# Designing a minibinder for a SpoVT-AbrB domain protein

The surface that this binder covers is a patch of largely hydrophobic strands, bordered by a loop and by helical segments bearing polar and acidic side chains. It belongs to a SpoVT-AbrB domain-containing protein from Alphaproteobacteria, and the 83-residue minibinder meets it mainly with two helices. Nothing here is measured: structures and outcomes alike come from computational prediction.

Target sequence: MSAVISVRNGSVYLPAEVVQTYFPDIDAVIVLIRDDRLLVMPVHQATAGGCLLKLRNAKGDRVASARDVFLDQDRLDLIAEELPAHWISEQGALCAELPDQMQS

Starting binder: NKEAEKEAVELMIEGLELYAEALIKSSKGKDPEAVAENIKAQLIDRLKNNPGVPSPSYYREGRKAIDRIVRRYLKREEKKKKQ

The predicted pose of the binder on its target:
Amino acid sequence: MSAVISVRNGSVYLPAEVVQTYFPDIDAVIVLIRDDRLLVMPVHQATAGGCLLKLRNAKGDRVASARDVFLDQDRLDLIAEELPAHWISEQGALCAELPDQMQS
Amino acid sequence: NKEAEKEAVELMIEGLELYAEALIKSSKGKDPEAVAENIKAQLIDRLKNNPGVPSPSYYREGRKAIDRIVRRYLKREEKKKKQ
């Protein structure tokens, strides 16, 4: 199953359809970057390890602020709209390949 | 088939390790024993609620991995105290 997400300045934007499919009744996520892949993992209990999955609008779009994760990877200024993502059932995580930075 | 099962177990264990790494990073300065209990509880919950864990061997391997992760964390934190 494919999905589309966006990344802007250290925040991960999940459209309502993605939230309803993979993050139902989820208030927080863990955001990770490993090997140029973004992983978003639902957290069933709010803990120190999670980013709040905040409501953006009445349609149910949500956003998670993960500036420290992107800063640690020197990608804080990354902007990637409509990024393809897929669910990895074995890991319980939504995964998206992050594009390279500017190449000009 | 056993090759596909092996790969799925490896992906699951990697997921547990990544999840734990994030929890540990955000728990700096906190009591290691309390952190370890939280990590264990969170990883067990993830293992139980992950729809990609359909078999007893999956769960058994996941539980072994959780024990290793928690033990490794506590051992590392104990070394920091002795410095």
């Amino acid at each position: 199953m494919s999905a589309v997400i966006s990344v802007r300045n250290g925040s991960v934007y999940l459209p309502a359809e993605v939230v309803q499919t993979y993050f139902p009744d989820i208030d927080a996520v863990i955001v990770l970057i490993r090997d140029d892949r973004l992983l978003v993992m639902p957290v069933h209990q709010a803990t120190a390890g999670g980013c709040l999955l905040k409501l953006r609008n009445a349609k149910g779009d949500r956003v998670a602020s993960a500036r420290d994760v992107f800063l640690d990877q020197d990608r804080l200024d990354l902007i990637a709209e409509e990024l393809p993502a897929h669910w990895i059932s074995e890991q319980g995580a939504l995964c998206a390949e992050l594009p390279d930075q500017m190449q000009s | 088939n056993k090759e596909a099962e092996k790969e799925a177990v490896e992906l699951m264990i990697e997921g547990l390790e990544l999840y734990a790494e994030a929890l540990i990073k955000s728990s700096k300065g906190k009591d290691p024993e309390a952190v370890a209990e939280n990590i264990k509880a969170q990883l067990i919950d993830r293992l139980k609620n992950n729809p990609g864990v359909p078999s007893p061997s999956y769960y058994r391997e996941g539980r072994k991995a959780i024990d290793r992760i928690v033990r490794r964390y506590l051992k590392r934190e104990e070394k920091k105290k002795k410095q």

Every substitution is in the binder, and each variant is made from the best design so far and compared with it.

1. Binder Tyr19, in the first helix, rests against target Ile30, Met41 and Val43. Is the Y19I variant predicted to bind worse than the starting design? Result: No, they are comparable, and the starting design stays. Isoleucine keeps target Ile30 and Met41 but loses Val43. Elsewhere, binder Ala22 leaves target Ile30, while new contacts form with target His44 and Thr47. The gains may offset the losses, and an aromatic ring seems unnecessary here.

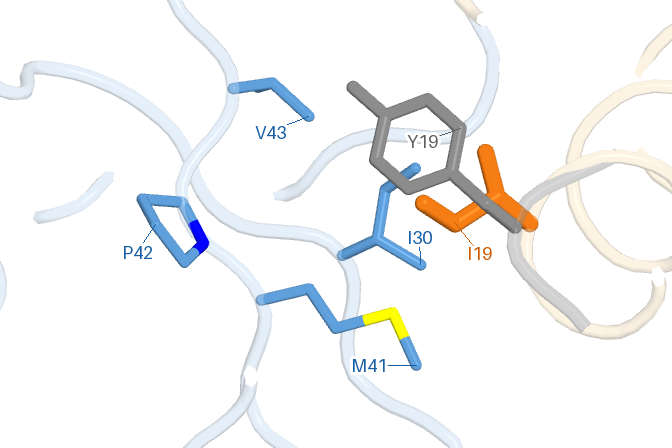
Y19I, with the old side chain in gray, the new one in orange, and target Ile30, Met41, Pro42 and Val43 in blue. The close-ups each come from a single predicted structure, whose polar contacts are dashed; the text counts only contacts that most of the models share.

2. Y19M replaces the same tyrosine, and V35A shortens a second-helix valine that has no lasting contact with the target. Is the binder expected to attach better afterward? Result: No, about as before, so the pair is not kept. Methionine lies against target Ile30 alone, and the alanine stays clear of the interface. Position 19 appears to accept several hydrophobic shapes.

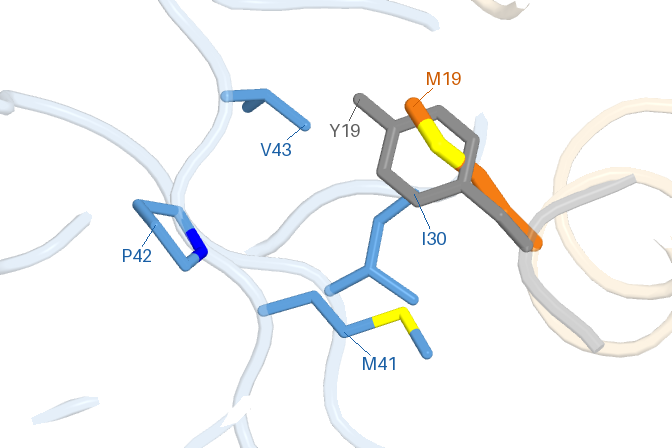
Y19M beside target Ile30, Met41, Pro42 and Val43.

3. Binder Arg46, in the second helix, lies against target Met41 and hydrogen bonds to the backbone of target Pro42, Gln91 and Gly92. Is R46V an improvement in predicted binding? Result: No, it is a large step backward and is discarded. The binder can no longer be placed reliably on the target. Valine is short and its side chain donates no hydrogen bonds, so it probably cannot tie these stretches of backbone to the binder.

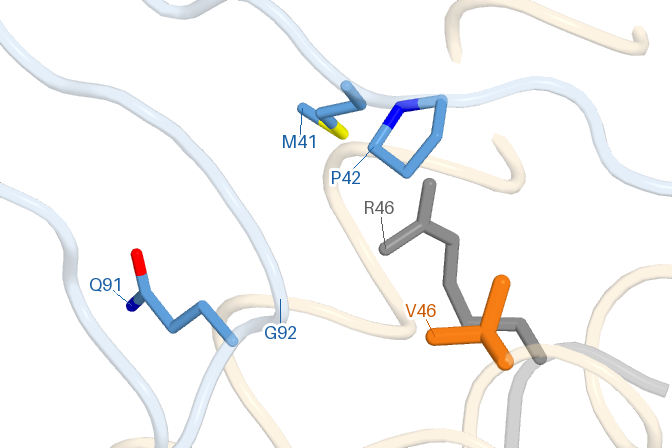
R46V with target Met41, Pro42, Gln91 and Gly92.

4. Binder Glu14, in the first helix, hydrogen bonds to target Gln91. Is binding gained or reduced with the charge reversal E14R? Result: Predicted binding is reduced, and glutamate stays. Arginine only grazes target Gln91. A likely reason is that glutamate can accept a hydrogen bond from the glutamine amide, whereas the arginine side chain can only donate.

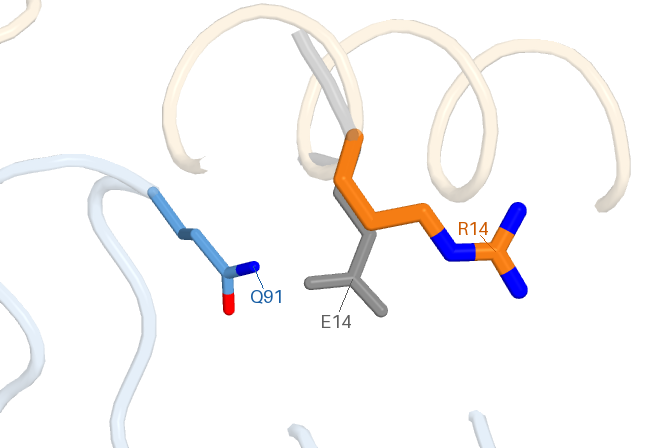
E14R next to target Gln91.

5. Binder Ser26, in the first helix, touches target Ala48 and hydrogen bonds to the loop backbone at target Ala48 and Gly49. Is the S26G variant worse at binding than the best design so far? Result: No, it is predicted to be better, and S26G is carried forward. Glycine makes only faint contact with those two residues, so the contacts do not explain the gain. Perhaps removing the side chain lets the helix settle more comfortably beside the loop.

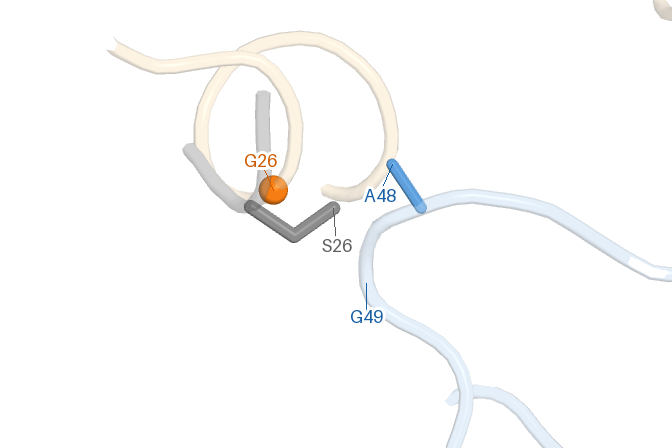
S26G beside target Ala48 and Gly49.

6. G15M and L18A move bulk along the first helix. Binder Gly15 scarcely reaches target Met41 and Gln91, while binder Leu18 nestles against target Leu32, Arg34 and Met41. Does the modelled binder attach better after both substitutions? Result: No, it attaches far less well, and both are dropped. Methionine now presses on target Met41 and Gln91, but alanine only brushes Leu32 and Arg34. Binder Tyr58 gains a hydrogen bond to the backbone of target Glu90, and binder Glu14 comes near the like charge of target Asp35. Lost packing, crowding or repulsion could each contribute.

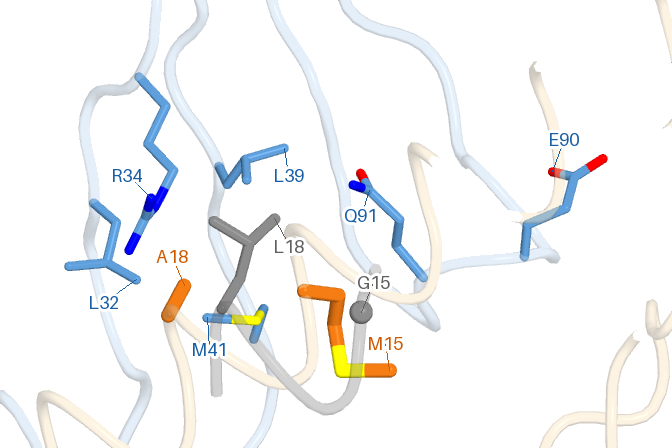
L18A and G15M among target Leu32, Arg34, Leu39, Met41, Glu90 and Gln91.

7. Binder Met12, in the first helix, makes only glancing contact with target Glu90. Is M12L an improvement over the best design so far? Result: No, predicted binding is on par, and methionine stays. Leucine touches the same residue just as lightly, which suggests that neither side chain adds much to the interface.

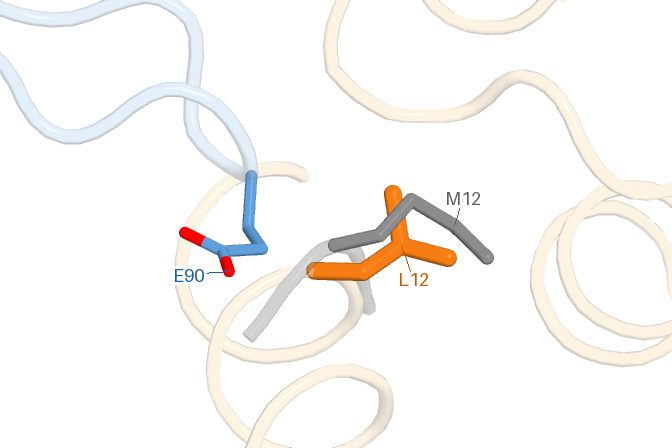
M12L near target Glu90.

8. Binder Ala22, in the first helix, sits against target Ile30. Is binding gained or reduced with A22Q? Result: Neither; predicted binding is about unchanged, and the variant is set aside. Glutamine reaches target Leu32 as well as Ile30. There seems to be room for a longer side chain, though the cost of partly burying a polar amide may cancel the extra packing.

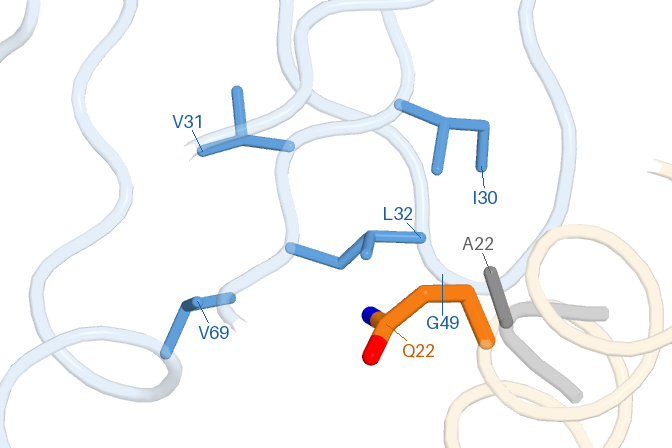
A22Q with target Ile30, Val31, Leu32, Gly49 and Val69.

9. L11Y and E21T both alter the first helix. Binder Leu11 leans on target Glu90 and Gln91 and makes a backbone hydrogen bond to the latter, while binder Glu21 forms a salt bridge with target Arg34. Is this variant predicted to bind worse than the best design so far? Result: Yes, far worse, and it is discarded. No dependable bound arrangement emerges. Threonine cannot form the salt bridge and tyrosine may be too bulky, but their effects cannot be separated.

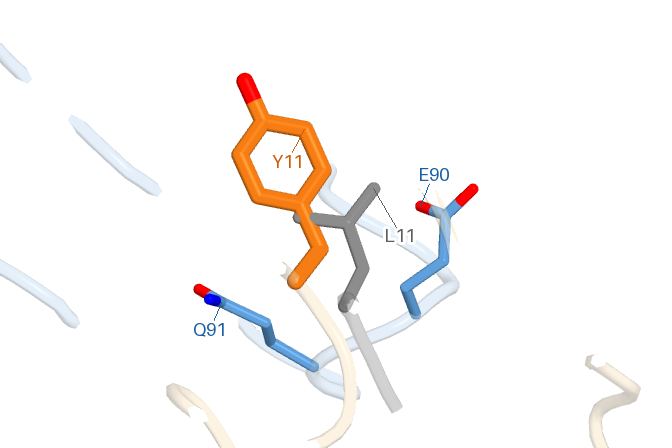
L11Y beside target Glu90 and Gln91.

10. L11K puts a charge on the position facing target Glu90 and Gln91, and L18V shortens the leucine facing target Leu32, Arg34 and Met41. Would you expect the binder to attach better than before? Result: No, it is predicted to attach less well, so both leucines stay. Lysine keeps the old contacts and adds target Ile88, while valine loses target Arg34. Salt bridges appear from binder Glu17 to target Arg34 and from binder Lys25 to target Asp68, but binder Arg46 loses its bond to target Pro42. The new charge pairs apparently do not repay the losses.

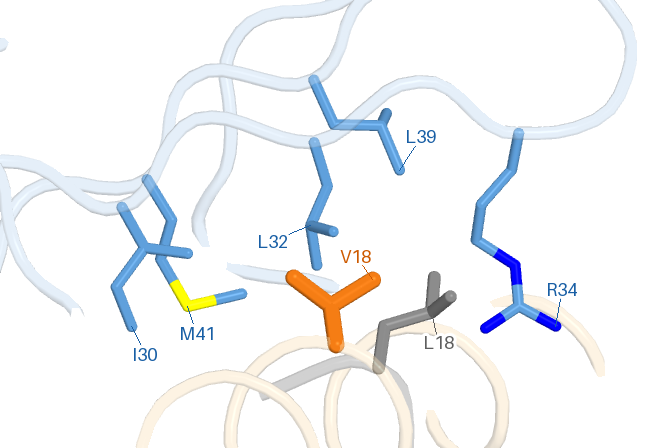
L18V among target Ile30, Leu32, Arg34, Leu39 and Met41.

11. L11I reshapes the leucine lying on target Glu90 and Gln91, and E14W replaces the glutamate that hydrogen bonds to that same Gln91. Is the variant an improvement in predicted binding? Result: No, it is a large step backward and is not kept. The binder's placement becomes too uncertain to read contacts from. Losing the glutamate plausibly hurts, as in variant 4, although the branching of isoleucine may also fit poorly.

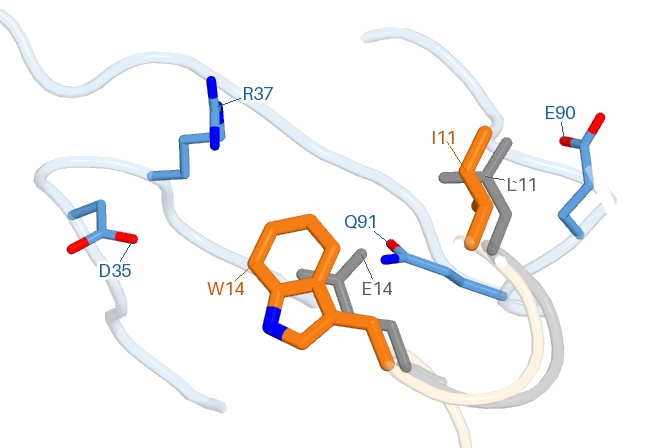
L11I and E14W with target Asp35, Arg37, Glu90 and Gln91.

12. L11F puts a ring where leucine meets target Glu90 and Gln91, and G26E adds an acidic side chain where glycine skims target Ala48 and Gly49. Is binding gained or reduced? Result: Predicted binding is greatly reduced, and both are dropped. Phenylalanine keeps target Glu90 and the backbone hydrogen bond but no longer packs against Gln91, while glutamate presses on target Gly49. A poorly fitting ring, crowding at the loop, or both may be responsible.

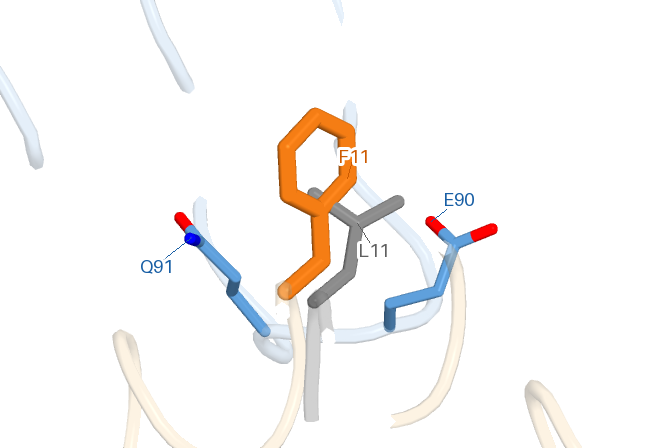
L11F next to target Glu90 and Gln91.

13. Binder Ile44, in the second helix, has no persistent contact with the target. Is the I44E variant worse at binding than the best design so far? Result: No, it is predicted to be better, and I44E joins S26G. Glutamate makes no lasting contact either, but other residues shift. Binder Asn38 hydrogen bonds to target Thr47, and binder Gln42 rests on that threonine and bonds to the backbone of target Gln45. Binder Tyr19 lets go of target Val43. The benefit looks indirect, perhaps through how the second helix sits along the target loop.

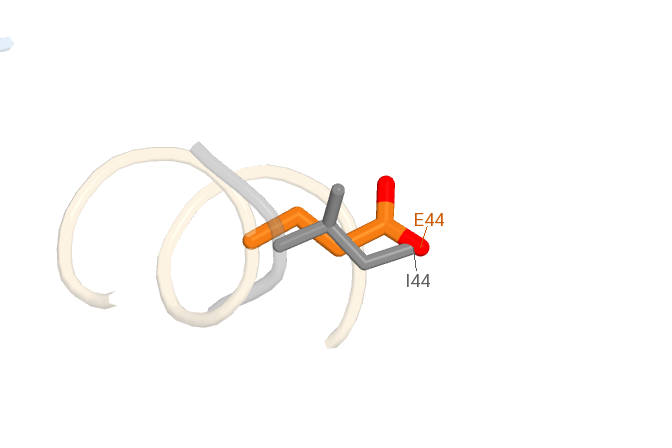
I44E, with no target residue near enough to be drawn.

14. Q42V replaces the binder glutamine that now touches target Thr47 and the backbone of target Gln45. Does the modelled binder attach better afterward? Result: No, it attaches far less well, and glutamine stays. Valine has no steady hold on the target. Although binder Ala8 gains contact with target Glu90, binder Asn38 loses target Thr47 and binder Arg46 loses target Met41. The glutamine's reach and amide probably help seat this whole stretch of helix.

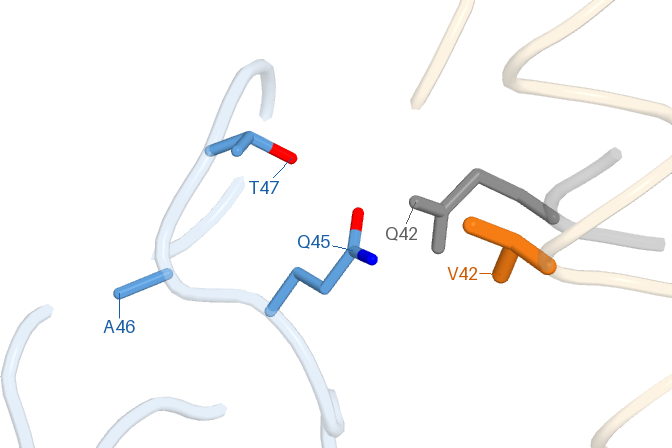
Q42V beside target Gln45, Ala46 and Thr47.

15. Q42V is now paired with R46F, replacing both the glutamine at the target loop and the arginine that engages target Met41, Pro42, Gln91 and Gly92. Is this an improvement over the best design so far? Result: No, predicted binding takes a large step backward, and neither is kept. Valine touches target Thr47 and phenylalanine lies on target Met41, Gln91 and Gly92, but their predecessors' hydrogen bonds are gone. Binder Tyr19 gains contacts with target Leu32 and Gln91, while binder Glu14, Ala22 and Leu23 lose contacts. Hydrophobic packing seems a poor replacement for bonds to this backbone.

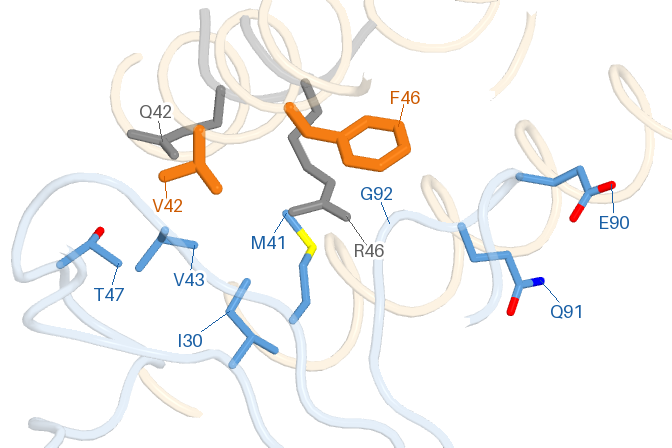
R46F and Q42V among target Ile30, Met41, Val43, Thr47, Glu90, Gln91 and Gly92.

16. Y19M replaces the tyrosine resting on target Ile30 and Met41. R46K replaces the arginine that touches target Met41 and bonds to the backbone of target Pro42, Gln91 and Gly92. Is binding gained or reduced with the pair? Result: Gained, according to the prediction, and both are carried forward. Methionine preserves the tyrosine's contacts, and lysine keeps all but target Pro42. Binder Asp45 now hydrogen bonds to target His44 and binder Asn49 leans on it, while binder Ala22 leaves target Ile30. Slimmer side chains with similar chemistry may let the second helix settle closer, but neither substitution can be credited alone.

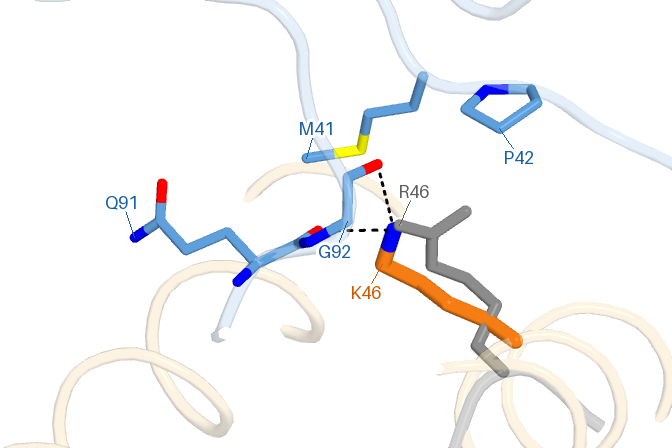
R46K with target Met41, Pro42, Gln91 and Gly92.

17. A22Q lengthens an alanine that now only brushes target Ile30, Leu32 and Gly49. N50L replaces a binder loop asparagine that hydrogen bonds to the backbone of target Glu90. Is this variant predicted to bind worse than the best design so far? Result: No, it is better, and both are kept. Glutamine lies against target Ile30 and Leu32 and bonds to the backbone of target Gly49. Leucine covers target Glu90 and Gln91, and binder Pro51 meets target Ser89. Since A22Q alone makes little difference in variant 8, the gain may come from N50L or from the glutamine's changed surroundings.

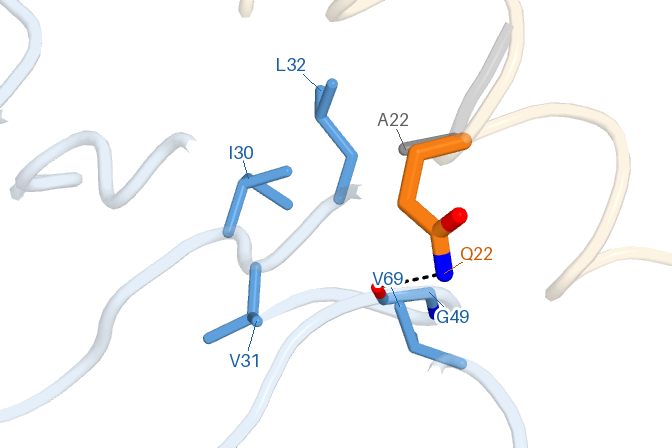
A22Q among target Ile30, Val31, Leu32, Gly49 and Val69.

The best design overall is variant 17, which carries Y19M, A22Q, S26G, I44E, R46K and N50L. It is predicted to bind far better than the starting design, and its interface is modelled with confidence.

Final binder: NKEAEKEAVELMIEGLELMAEQLIKGSKGKDPEAVAENIKAQLEDKLKNLPGVPSPSYYREGRKAIDRIVRRYLKREEKKKKQ

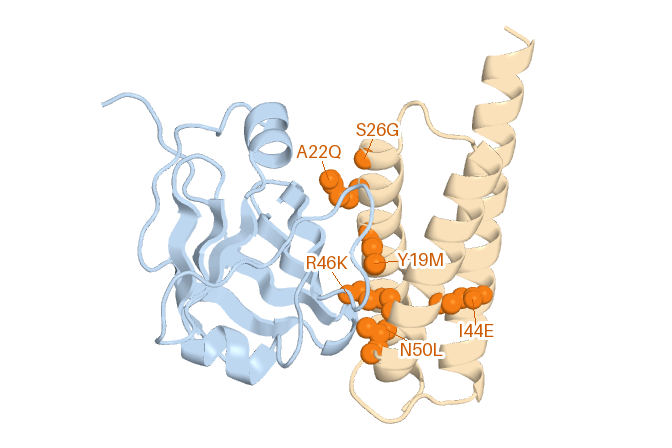
The whole final complex, with the target in pale blue, the binder in pale orange and the side chains that differ from the start as orange spheres.

For this target, the predictions favor a hydrophobic center surrounded by well-placed polar groups. Binder Leu18, Met19 and Gln22 cover the target strands around Ile30, Leu32 and Met41, with position 19 tolerating several hydrophobic side chains. Binder position 46 is best served by a long, positive hydrogen bond donor, lysine or arginine, reaching the backbone of target Gln91 and Gly92. Binder Gln42 holds the target loop, and binder Glu14 pairs with target Gln91.

Around the rim, the favored binder has leucines at 11 and 50 against target Glu90, glycine at 26 beside the target loop, and glutamate at 44, away from direct contact. It also retains salt bridges from binder Glu21 to target Arg34 and from binder Lys25 to target Asp72. The predictions argue against hydrophobic replacements at 42 or 46 and against charge reversal at 14. Replacing Leu11, shortening Leu18, removing the charge at 21 and enlarging 15 or 26 also look unfavorable in the binder, though that evidence comes only from paired substitutions.